The target is the ricin B lectin domain-containing protein from *Rhizoctonia solani*.

Target sequence: MGIEPGLYNINNGNNNYAMMMYANNAENIPIVCVPNPNGQTQFTVEESGKGTNRYIIKSDVFKYNVGAAPDNLQKQDYPFTSLEEFEWSIEPAGTDLYKIHIPNMDAYWFLPDGPSETRILIQGAQGRPAEIWKMVKVDTKKSKSYRTHGGKIYLR

Starting binder sequence: MSETEKEIDRLYRKALRLYYKMQEALDSSPEEDEDEVFDKYYPELERILEKLEKEDRKQREEG

This is the structural model for those sequences.
Amino acid sequence: MGIEPGLYNINNGNNNYAMMMYANNAENIPIVCVPNPNGQTQFTVEESGKGTNRYIIKSDVFKYNVGAAPDNLQKQDYPFTSLEEFEWSIEPAGTDLYKIHIPNMDAYWFLPDGPSETRILIQGAQGRPAEIWKMVKVDTKKSKSYRTHGGKIYLR
Amino acid sequence: MSETEKEIDRLYRKALRLYYKMQEALDSSPEEDEDEVFDKYYPELERILEKLEKEDRKQREEG
Repeated sequence: MGIEPGLYNINNGNNNYAMMMYANNAENIPIVCVPNPNGQTQFTVEESGKGTNRYIIKSDVFKYNVGAAPDNLQKQDYPFTSLEEFEWSIEPAGTDLYKIHIPNMDAYWFLPDGPSETRILIQGAQGRPAEIWKMVKVDTKKSKSYRTHGGKIYLR
Repeated sequence: MSETEKEIDRLYRKALRLYYKMQEALDSSPEEDEDEVFDKYYPELERILEKLEKEDRKQREEG
């Protein structure tokens, strides 16, 4: 059963939440994981309408998309900020657990071992626990406020 | 890890540290001062993000 469209924190194990650091006038900024959820860890997940379990992932605050470079994965092996919509496959892997990948490719979100605040990678599946993501629904009544200053957005 | 991959890793970690410093300063400031705090920290953060975008462009190798 596919994920219900909505607002989510995207979690990998203890204290790892995907975050769009900033997208003010910059694309191709890697998506990283941080220890605690915040307003920049909230992503809208919308059905793409183009296939089963196909979705667009956007930052709630910045409205930038999470994208990837399928034709350049050897060099850009990570999801990043993009002004263009990118279609992801989000497929069930247990209760509230999912695998996220580039459609029709062996190219899965994977959080490498290492220091905290690590960049998410895209790699071929190897059956690792770090390929499994918990999609934690966010109560829309608790979305963070933001301020606009000089044409830039920051969270408060 | 390639030189470019090391540089991307270094830059995003630097950006993240600066982001946390900015958030701490914002959290400890009165609401009326928050735009000024943002102006203090954001230019360097923006510079780092621009470098990240530039390193990504080098990896793509236009052509």

Every structure and every binding outcome below is computed from modelled complexes of the two proteins, and none is measured.

## Variant 1: Y12N, Y20L, F38Y

This variant carries three mutations. On the binder's first helix, Tyr12 lies against target Val32, and Tyr20 hydrogen-bonds to and rests on target Glu117. On the second helix, Phe38 covers target Lys152 and Tyr154. On Y12N, Y20L and F38Y together, the prediction is weaker affinity for the target, so the working design stays as it was. The model finds no reliable placement for this variant, so its contacts cannot be compared. One plausible cost is at position 20, where leucine cannot hydrogen-bond to Glu117, but the three mutations are not separated.

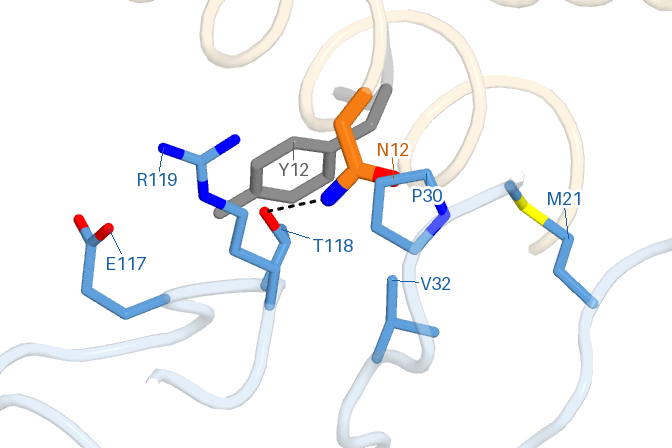
Y12N, with the old side chain in gray, the new one in orange, and target residues including Val32, Glu117 and Arg119 in blue. Here and below, any dashes link polar atoms that lie close in one sampled model; a bond that most other predictions lack is treated as absent in the text.

## Variant 2: I8V, Y12D, A15G

All three mutations fall on the first helix of the unchanged working design. Ile8 only grazes target Tyr78 and Arg119, Tyr12 lies against Val32, and Ala15 sits on target Met21. In this binder, the combination is predicted to reduce binding by a wide margin, and none of it is kept. Again no dependable pose emerges. Aspartate probably suits position 12 poorly, since it sets a charge beside nonpolar Val32, though I8V and A15G may contribute.

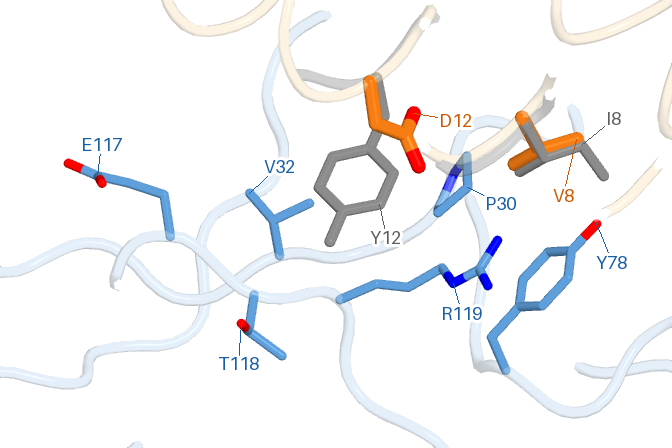
Y12D and I8V, laid onto the earlier design's pose, near target Val32, Tyr78 and Arg119.

## Variant 3: F38L

Here Phe38 changes alone. In the working design its ring rests against target Lys152 and Tyr154. The predicted affinity of the F38L variant, set against the working design, comes out behind, and phenylalanine is retained. The modelled pose is too uncertain to show what Leu38 touches. Since leucine is also nonpolar, the likely loss is the aromatic ring, with its broad face for Tyr154 and Lys152.

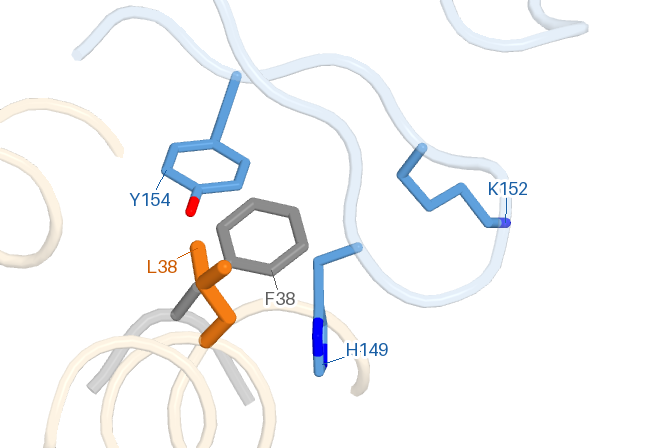
F38L beside target His149, Lys152 and Tyr154.

## Variant 4: E5Q, F38R, R60S

Three mutations are combined. Glu5, near the start of the first helix, makes only slight contact with target Gln74 and Arg119. Phe38 covers Lys152 and Tyr154, and Arg60, near the end of the second helix, lies on target Gln76. The change seems to hurt badly, by prediction, and the working design is unaltered. With no trustworthy pose, the new contacts are unknown. Arg38 would bring positive charge close to Lys152, a likely source of repulsion, but the other two mutations cannot be excluded.

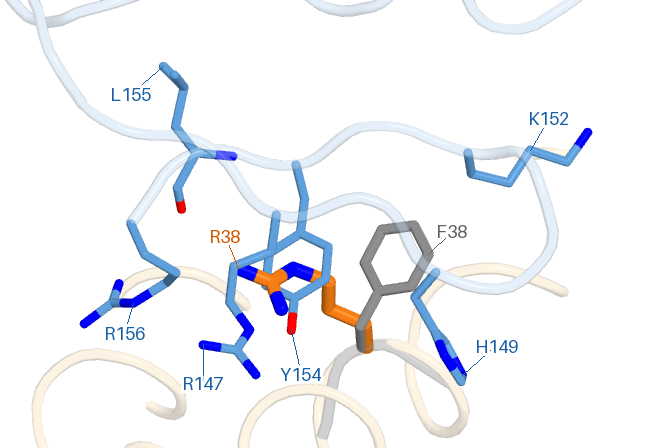
F38R, laid onto the earlier design's pose, near target Arg147, Lys152 and Tyr154.

## Variant 5: E53K

Glu53 sits on the second helix, making only marginal contact with target residues 26 to 29, among them Glu27. This variant replaces it with lysine and changes nothing else. On E53K, the prediction is much improved affinity for the target, and the mutation is carried forward. Lys53 now lies against Glu27 and forms a salt bridge with it. Elsewhere, Glu5 reaches Gln76, Phe38 reaches His149, and Asp56 hydrogen-bonds to Asn28, while Glu46 loses its salt bridge with Lys152. The simplest reading is charge: an acid facing Glu27 becomes a base that can pair with it.

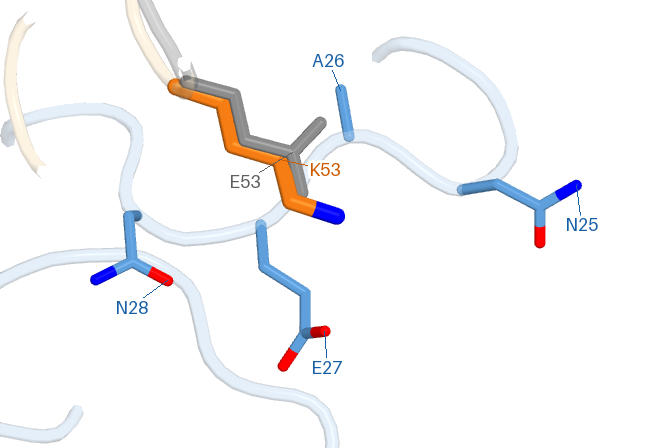
E53K beside target Asn25, Ala26, Glu27 and Asn28.

## Variant 6: R60Q

In the working design, which now contains Lys53, Arg60 is well engaged. It forms a salt bridge with target Asp77, rests on Gln74 and Phe80, and hydrogen-bonds with Asn72 through both its side chain and its backbone. This variant makes it glutamine. In this binder, R60Q is predicted to reduce binding severely, so arginine stays. Gln60 keeps only a contact with Gln76, and neighbouring Gln59 shifts from Gln74 to Lys75. Glutamine is polar but uncharged, so the loss of the Asp77 salt bridge is a likely cause.

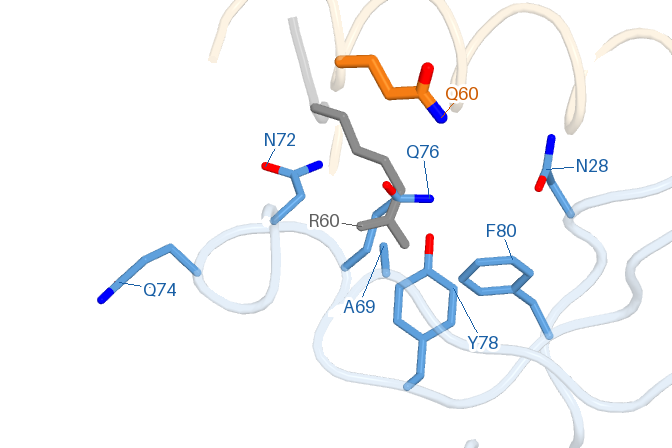
R60Q near target Asn72, Gln74, Gln76 and Phe80.

## Variant 7: E5K

Glu5 rests on target Gln76 in the working design. Here it becomes lysine, reversing its charge. The predicted affinity of the E5K variant, set against the working design, comes out far behind, and the mutation is dropped. Lys5 does gain a salt bridge with Asp77, and Glu46 regains one with Lys152. Against this, Arg13 loses a hydrogen bond to the backbone of Ser116, and Leu16 loses its contacts with Met19 and Val34. The new charge pairs may not repay that lost nonpolar packing, though the contacts do not fully explain so large a drop.

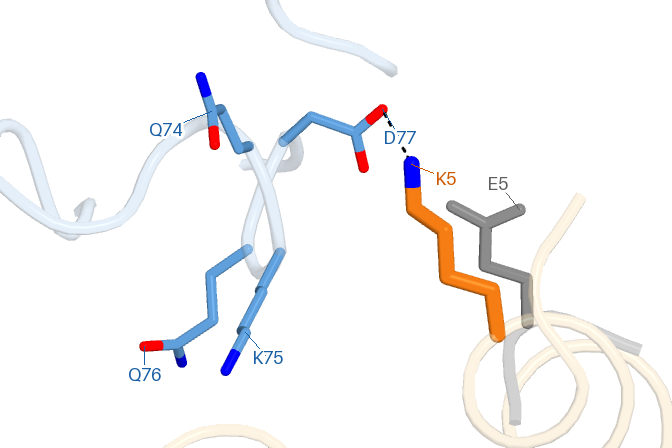
E5K near target Gln74, Gln76 and Asp77.

## Variant 8: E50Q, R60L

Glu50, on the second helix, has no steady partner on the target, whereas Arg60 holds Asp77, Asn72, Gln74 and Phe80. Both are replaced here. The change seems to hurt a great deal, by prediction, and neither mutation is adopted. Gln50 merely brushes Asn25, and Leu60 rests on Lys75 alone. On the first helix, Glu5 loses Gln76 and Leu16 loses Met19. Leucine cannot pair with Asp77, which probably matters, although E50Q is not tested separately.

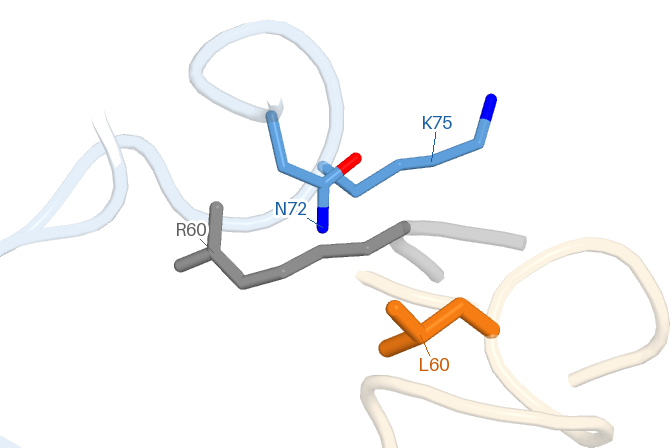
R60L, with the old binder laid onto the new pose, near target Asn72 and Lys75.

## Variant 9: R60E

This variant changes Arg60 alone, this time to glutamate, at the site where arginine forms its salt bridge with Asp77 and its hydrogen bonds with Asn72. On R60E, the prediction is sharply weakened affinity for the target, and the working design keeps Arg60. The model gives no reliable position for Glu60. The probable reason is repulsion, since two acids would now face each other at Asp77.

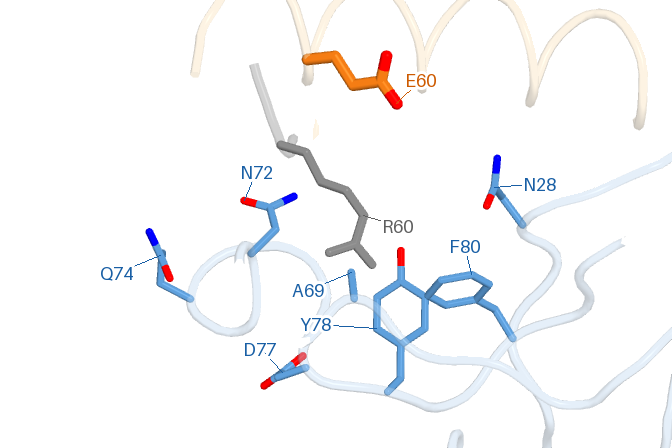
R60E near target Asn72, Gln74, Asp77 and Phe80.

## Variant 10: Y42M, G63N

Tyr42, on the second helix, hydrogen-bonds to the backbone of target Asn24 and lies against Lys152. Gly63, the last residue, only skims Gln74. In this binder, Y42M and G63N together are predicted to reduce binding, and both are left out. Asn63 does hydrogen-bond to Gln74, and Met42 finds Tyr22, but Leu16 loses Met19 and Val34, and Leu26 loses Tyr154. Methionine has no hydroxyl with which to replace the bond to Asn24, a likely part of the cost.

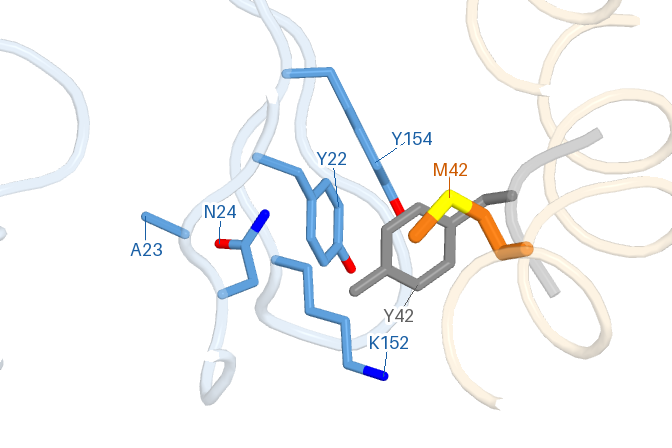
Y42M near target Tyr22, Asn24 and Lys152.

## Variant 11: R13K, Y42M, L52V

Y42M returns here with two other mutations. Arg13, on the first helix, hydrogen-bonds to the backbone of target Ser116 and Glu117. Tyr42 holds Asn24 and Lys152, and Leu52, on the second helix, rests on Ile29. The predicted affinity of the triple variant, set against the working design, comes out far behind, and nothing is carried forward. Lys13 is left with a faint contact to Glu117, Met42 again turns to Tyr22, and Val52 still reaches Ile29. The lost hydrogen bonds at positions 13 and 42 are the likelier cost, but their shares cannot be divided.

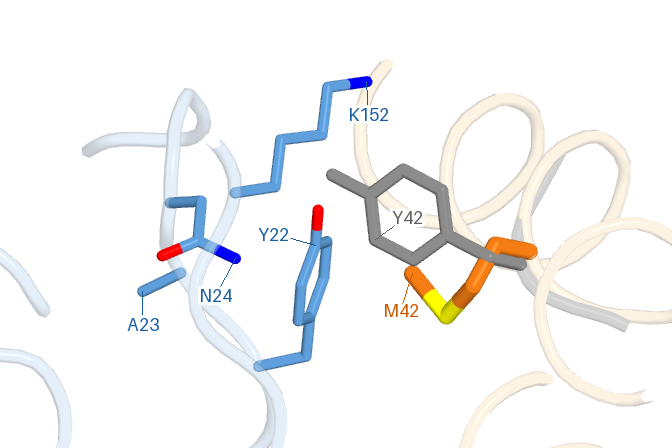
Y42M near target Tyr22, Ala23, Asn24 and Lys152.

## Variant 12: E31M, D35E, D56A

Three acids of the second helix change together. Glu31 forms a salt bridge with target Arg147. Asp35 does the same, while also resting on His149 and hydrogen-bonding to Tyr154. Asp56 hydrogen-bonds to Asn28 and Tyr78. The change seems to hurt strongly, by prediction, and all three acids remain. Met31 hardly meets Arg147, Glu35 keeps only His149, and Ala56 has just weak contacts. The variant probably suffers from losing several polar bonds at once, and no single mutation can be blamed.

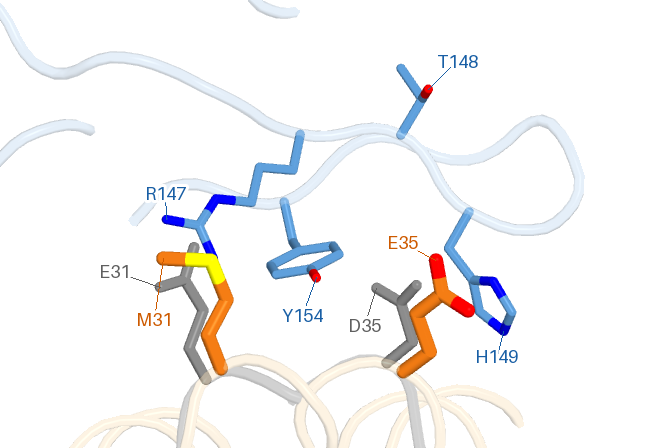
D35E and E31M near target Arg147, His149 and Tyr154.

## Variant 13: E31K, E46Y

Glu31 pairs with Arg147, while Glu46, further along the same helix, has no steady contact in the working design. Here they become lysine and tyrosine. On E31K and E46Y, the prediction is much weaker affinity for the target, and both are discarded. No credible pose is available. Lys31 would probably repel Arg147, as both are positive, but the part played by Tyr46 remains open.

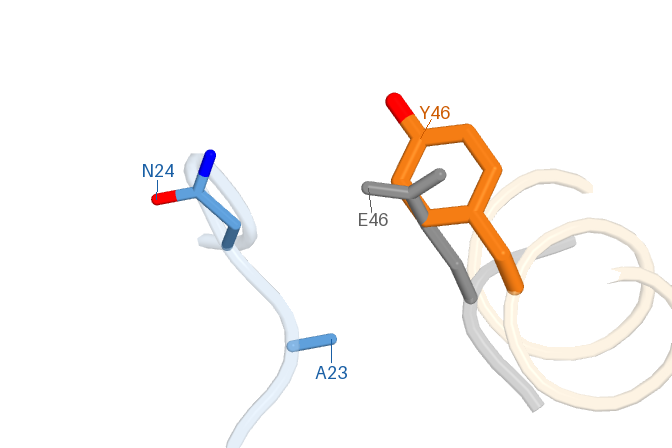
E46Y near target Ala23 and Asn24.

## Variant 14: Y12L, L52V, Q59H

Tyr12 rests on target Met21 and Val32, Leu52 on Ile29, and Gln59, near the end of the second helix, on Gln74 with a hydrogen bond to Tyr78. This variant replaces all three. In this binder, the combination is predicted to boost binding, and all three mutations enter the working design. Leu12 now meets Pro30, Val32 and Arg119, Val52 keeps Ile29, and His59 moves to Lys75. Glu5 gains a salt bridge with Arg119, while Asp56 loses Asn28. Leucine's nonpolar side chain plausibly suits Pro30 and Val32, though the gain belongs to the group.

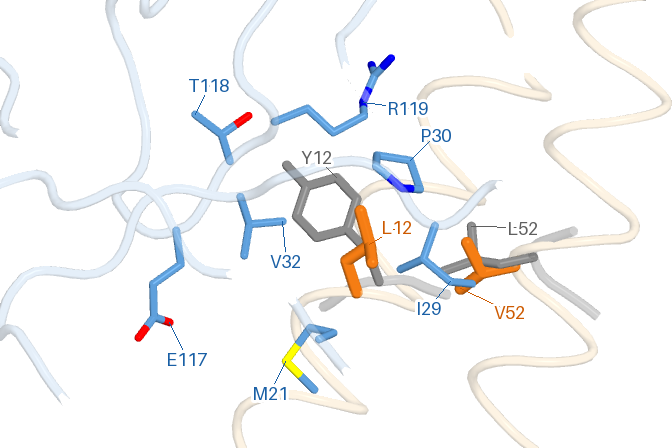
Y12L and L52V near target Ile29, Pro30, Val32 and Arg119.

## Variant 15: I8Y, K53D

Ile8 lightly touches Pro30, Tyr78 and Arg119. Lys53 hydrogen-bonds to the backbone of Asn25 and rests on Ile29. They become tyrosine and aspartate. The predicted affinity of this double variant, set against the working design, comes out far behind, and neither mutation is kept. Tyr8 actually gains fuller contact, including a hydrogen bond to Tyr78, while Asp53 bonds to Asn28. Glu5 loses Arg119, and Tyr42 and Glu46 lose Ala23. An acid at position 53 again lies near Glu27, so repulsion is a reasonable suspicion.

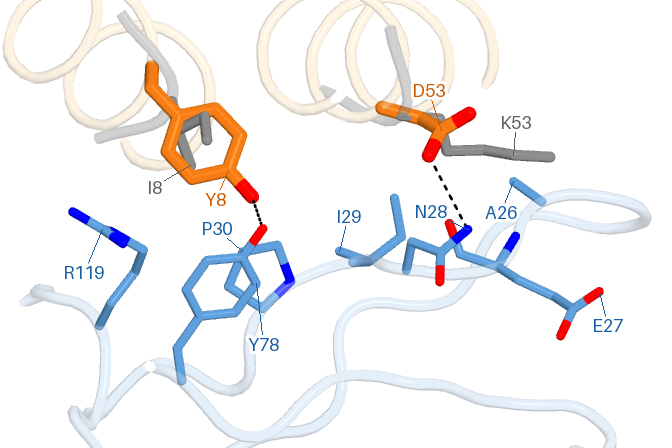
K53D and I8Y near target Glu27, Asn28, Tyr78 and Arg119.

## Variant 16: D35N

Asp35 alone becomes asparagine, losing its charge but little of its size. The original forms a salt bridge with Arg147, hydrogen-bonds to His149 and Tyr154, and rests on His149. The change seems to do nothing, by prediction, and the working design keeps aspartate. Asn35 still lies on His149 and hydrogen-bonds to Tyr154 through both side chain and backbone. The preserved polar contacts may be what counts here, with the salt bridge to Arg147 dispensable.

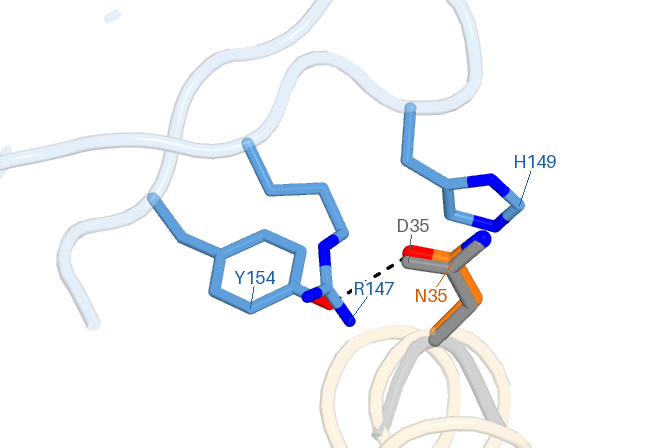
D35N near target Arg147, His149 and Tyr154.

## Variant 17: Y19T, H59L

Tyr19, on the first helix, rests on target Met19 and Gln40, and His59 on Lys75. They become threonine and leucine. On Y19T and H59L, the prediction is improved affinity for the target, and both are carried forward. Thr19 has only marginal contacts, whereas Leu59 settles on Gln74 and Tyr78, and Arg60 forms a salt bridge with Asp77. Glu5 loses its salt bridge with Arg119. Nonpolar contact between Leu59 and Tyr78's ring may help, but the two mutations are not separated.

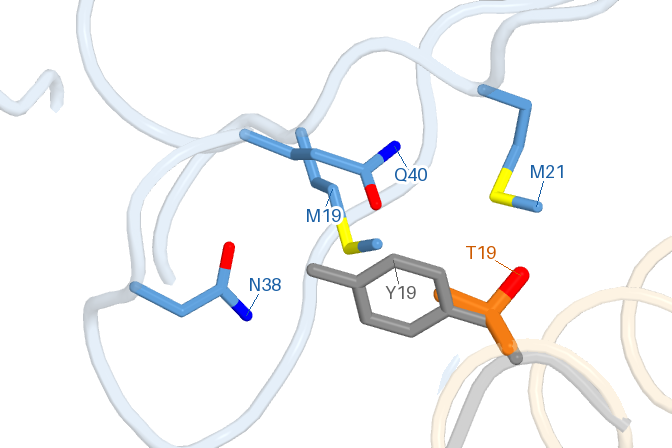
Y19T near target Met19, Met21 and Gln40.

## Variant 18: L12F, L16Y, D27W

Leu12 meets Pro30, Val32 and Arg119. Leu16 is surrounded by Met19, Met21, Val32, Val34 and Glu117. Asp27, at the far end of the same helix, forms a salt bridge with Arg156. All three become aromatic. In this binder, the combination is predicted to reduce binding drastically, and the working design is unchanged. The model yields no dependable pose. Tryptophan cannot replace Asp27's salt bridge, one likely loss, while the effects of the larger rings at 12 and 16 remain unresolved.

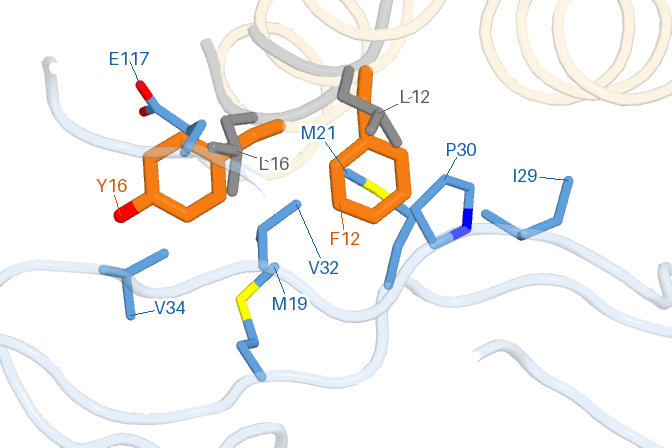
L16Y and L12F near target Met19, Met21, Val32 and Val34.

## The resulting design

The best design overall is the working design left by Y19T and H59L. Relative to the start it carries Y12L, Y19T, L52V, E53K and Q59L, and its predicted affinity is far better.

Final binder sequence: MSETEKEIDRLLRKALRLTYKMQEALDSSPEEDEDEVFDKYYPELERILEKVKKEDRKLREEG

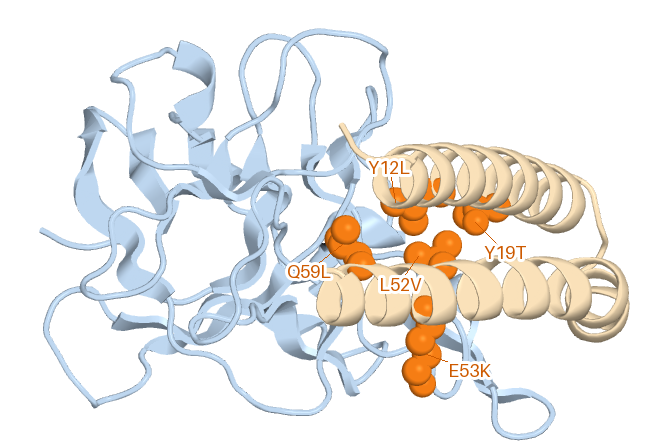
The whole final complex, with the target in pale blue, the binder in pale orange, and side chains that differ from the start as orange spheres.

## What this target wants from a binder

The predictions favor a nonpolar stripe on the first helix, with leucine at 12 and 16 against target Met19, Met21, Pro30, Val32 and Val34. Asparagine, aspartate and phenylalanine at 12 all appear in losing combinations, so polar or bulkier choices look risky there, though unproven.

The clearest lessons concern charge. Lysine at 53 suits the surroundings of Glu27, as its solo test shows, and an acid there is best avoided. Arginine at 60 suits Asp77 and Gln74: glutamine and glutamate each fail alone, and serine and leucine fail in company. Position 5 favors glutamate over lysine.

Phe38 should stay aromatic, since leucine alone is worse, and tyrosine and arginine do no better in combinations. At 35, a side chain that hydrogen-bonds to Tyr154 appears sufficient, charged or not. Tyr42 seems worth keeping for Asn24 and Lys152, although methionine was tried only alongside other mutations. Leucine at 59 and threonine at 19 arrive together, so their separate worth is unknown, and valine at 52 appears in both a losing and a winning group.

Asp9, Arg17, Glu34 and Asp39 are never varied. Their modelled bonds to Arg119, Glu117, Arg147 with Arg156, and His149, respectively, are reasons to leave them in place, not tested requirements.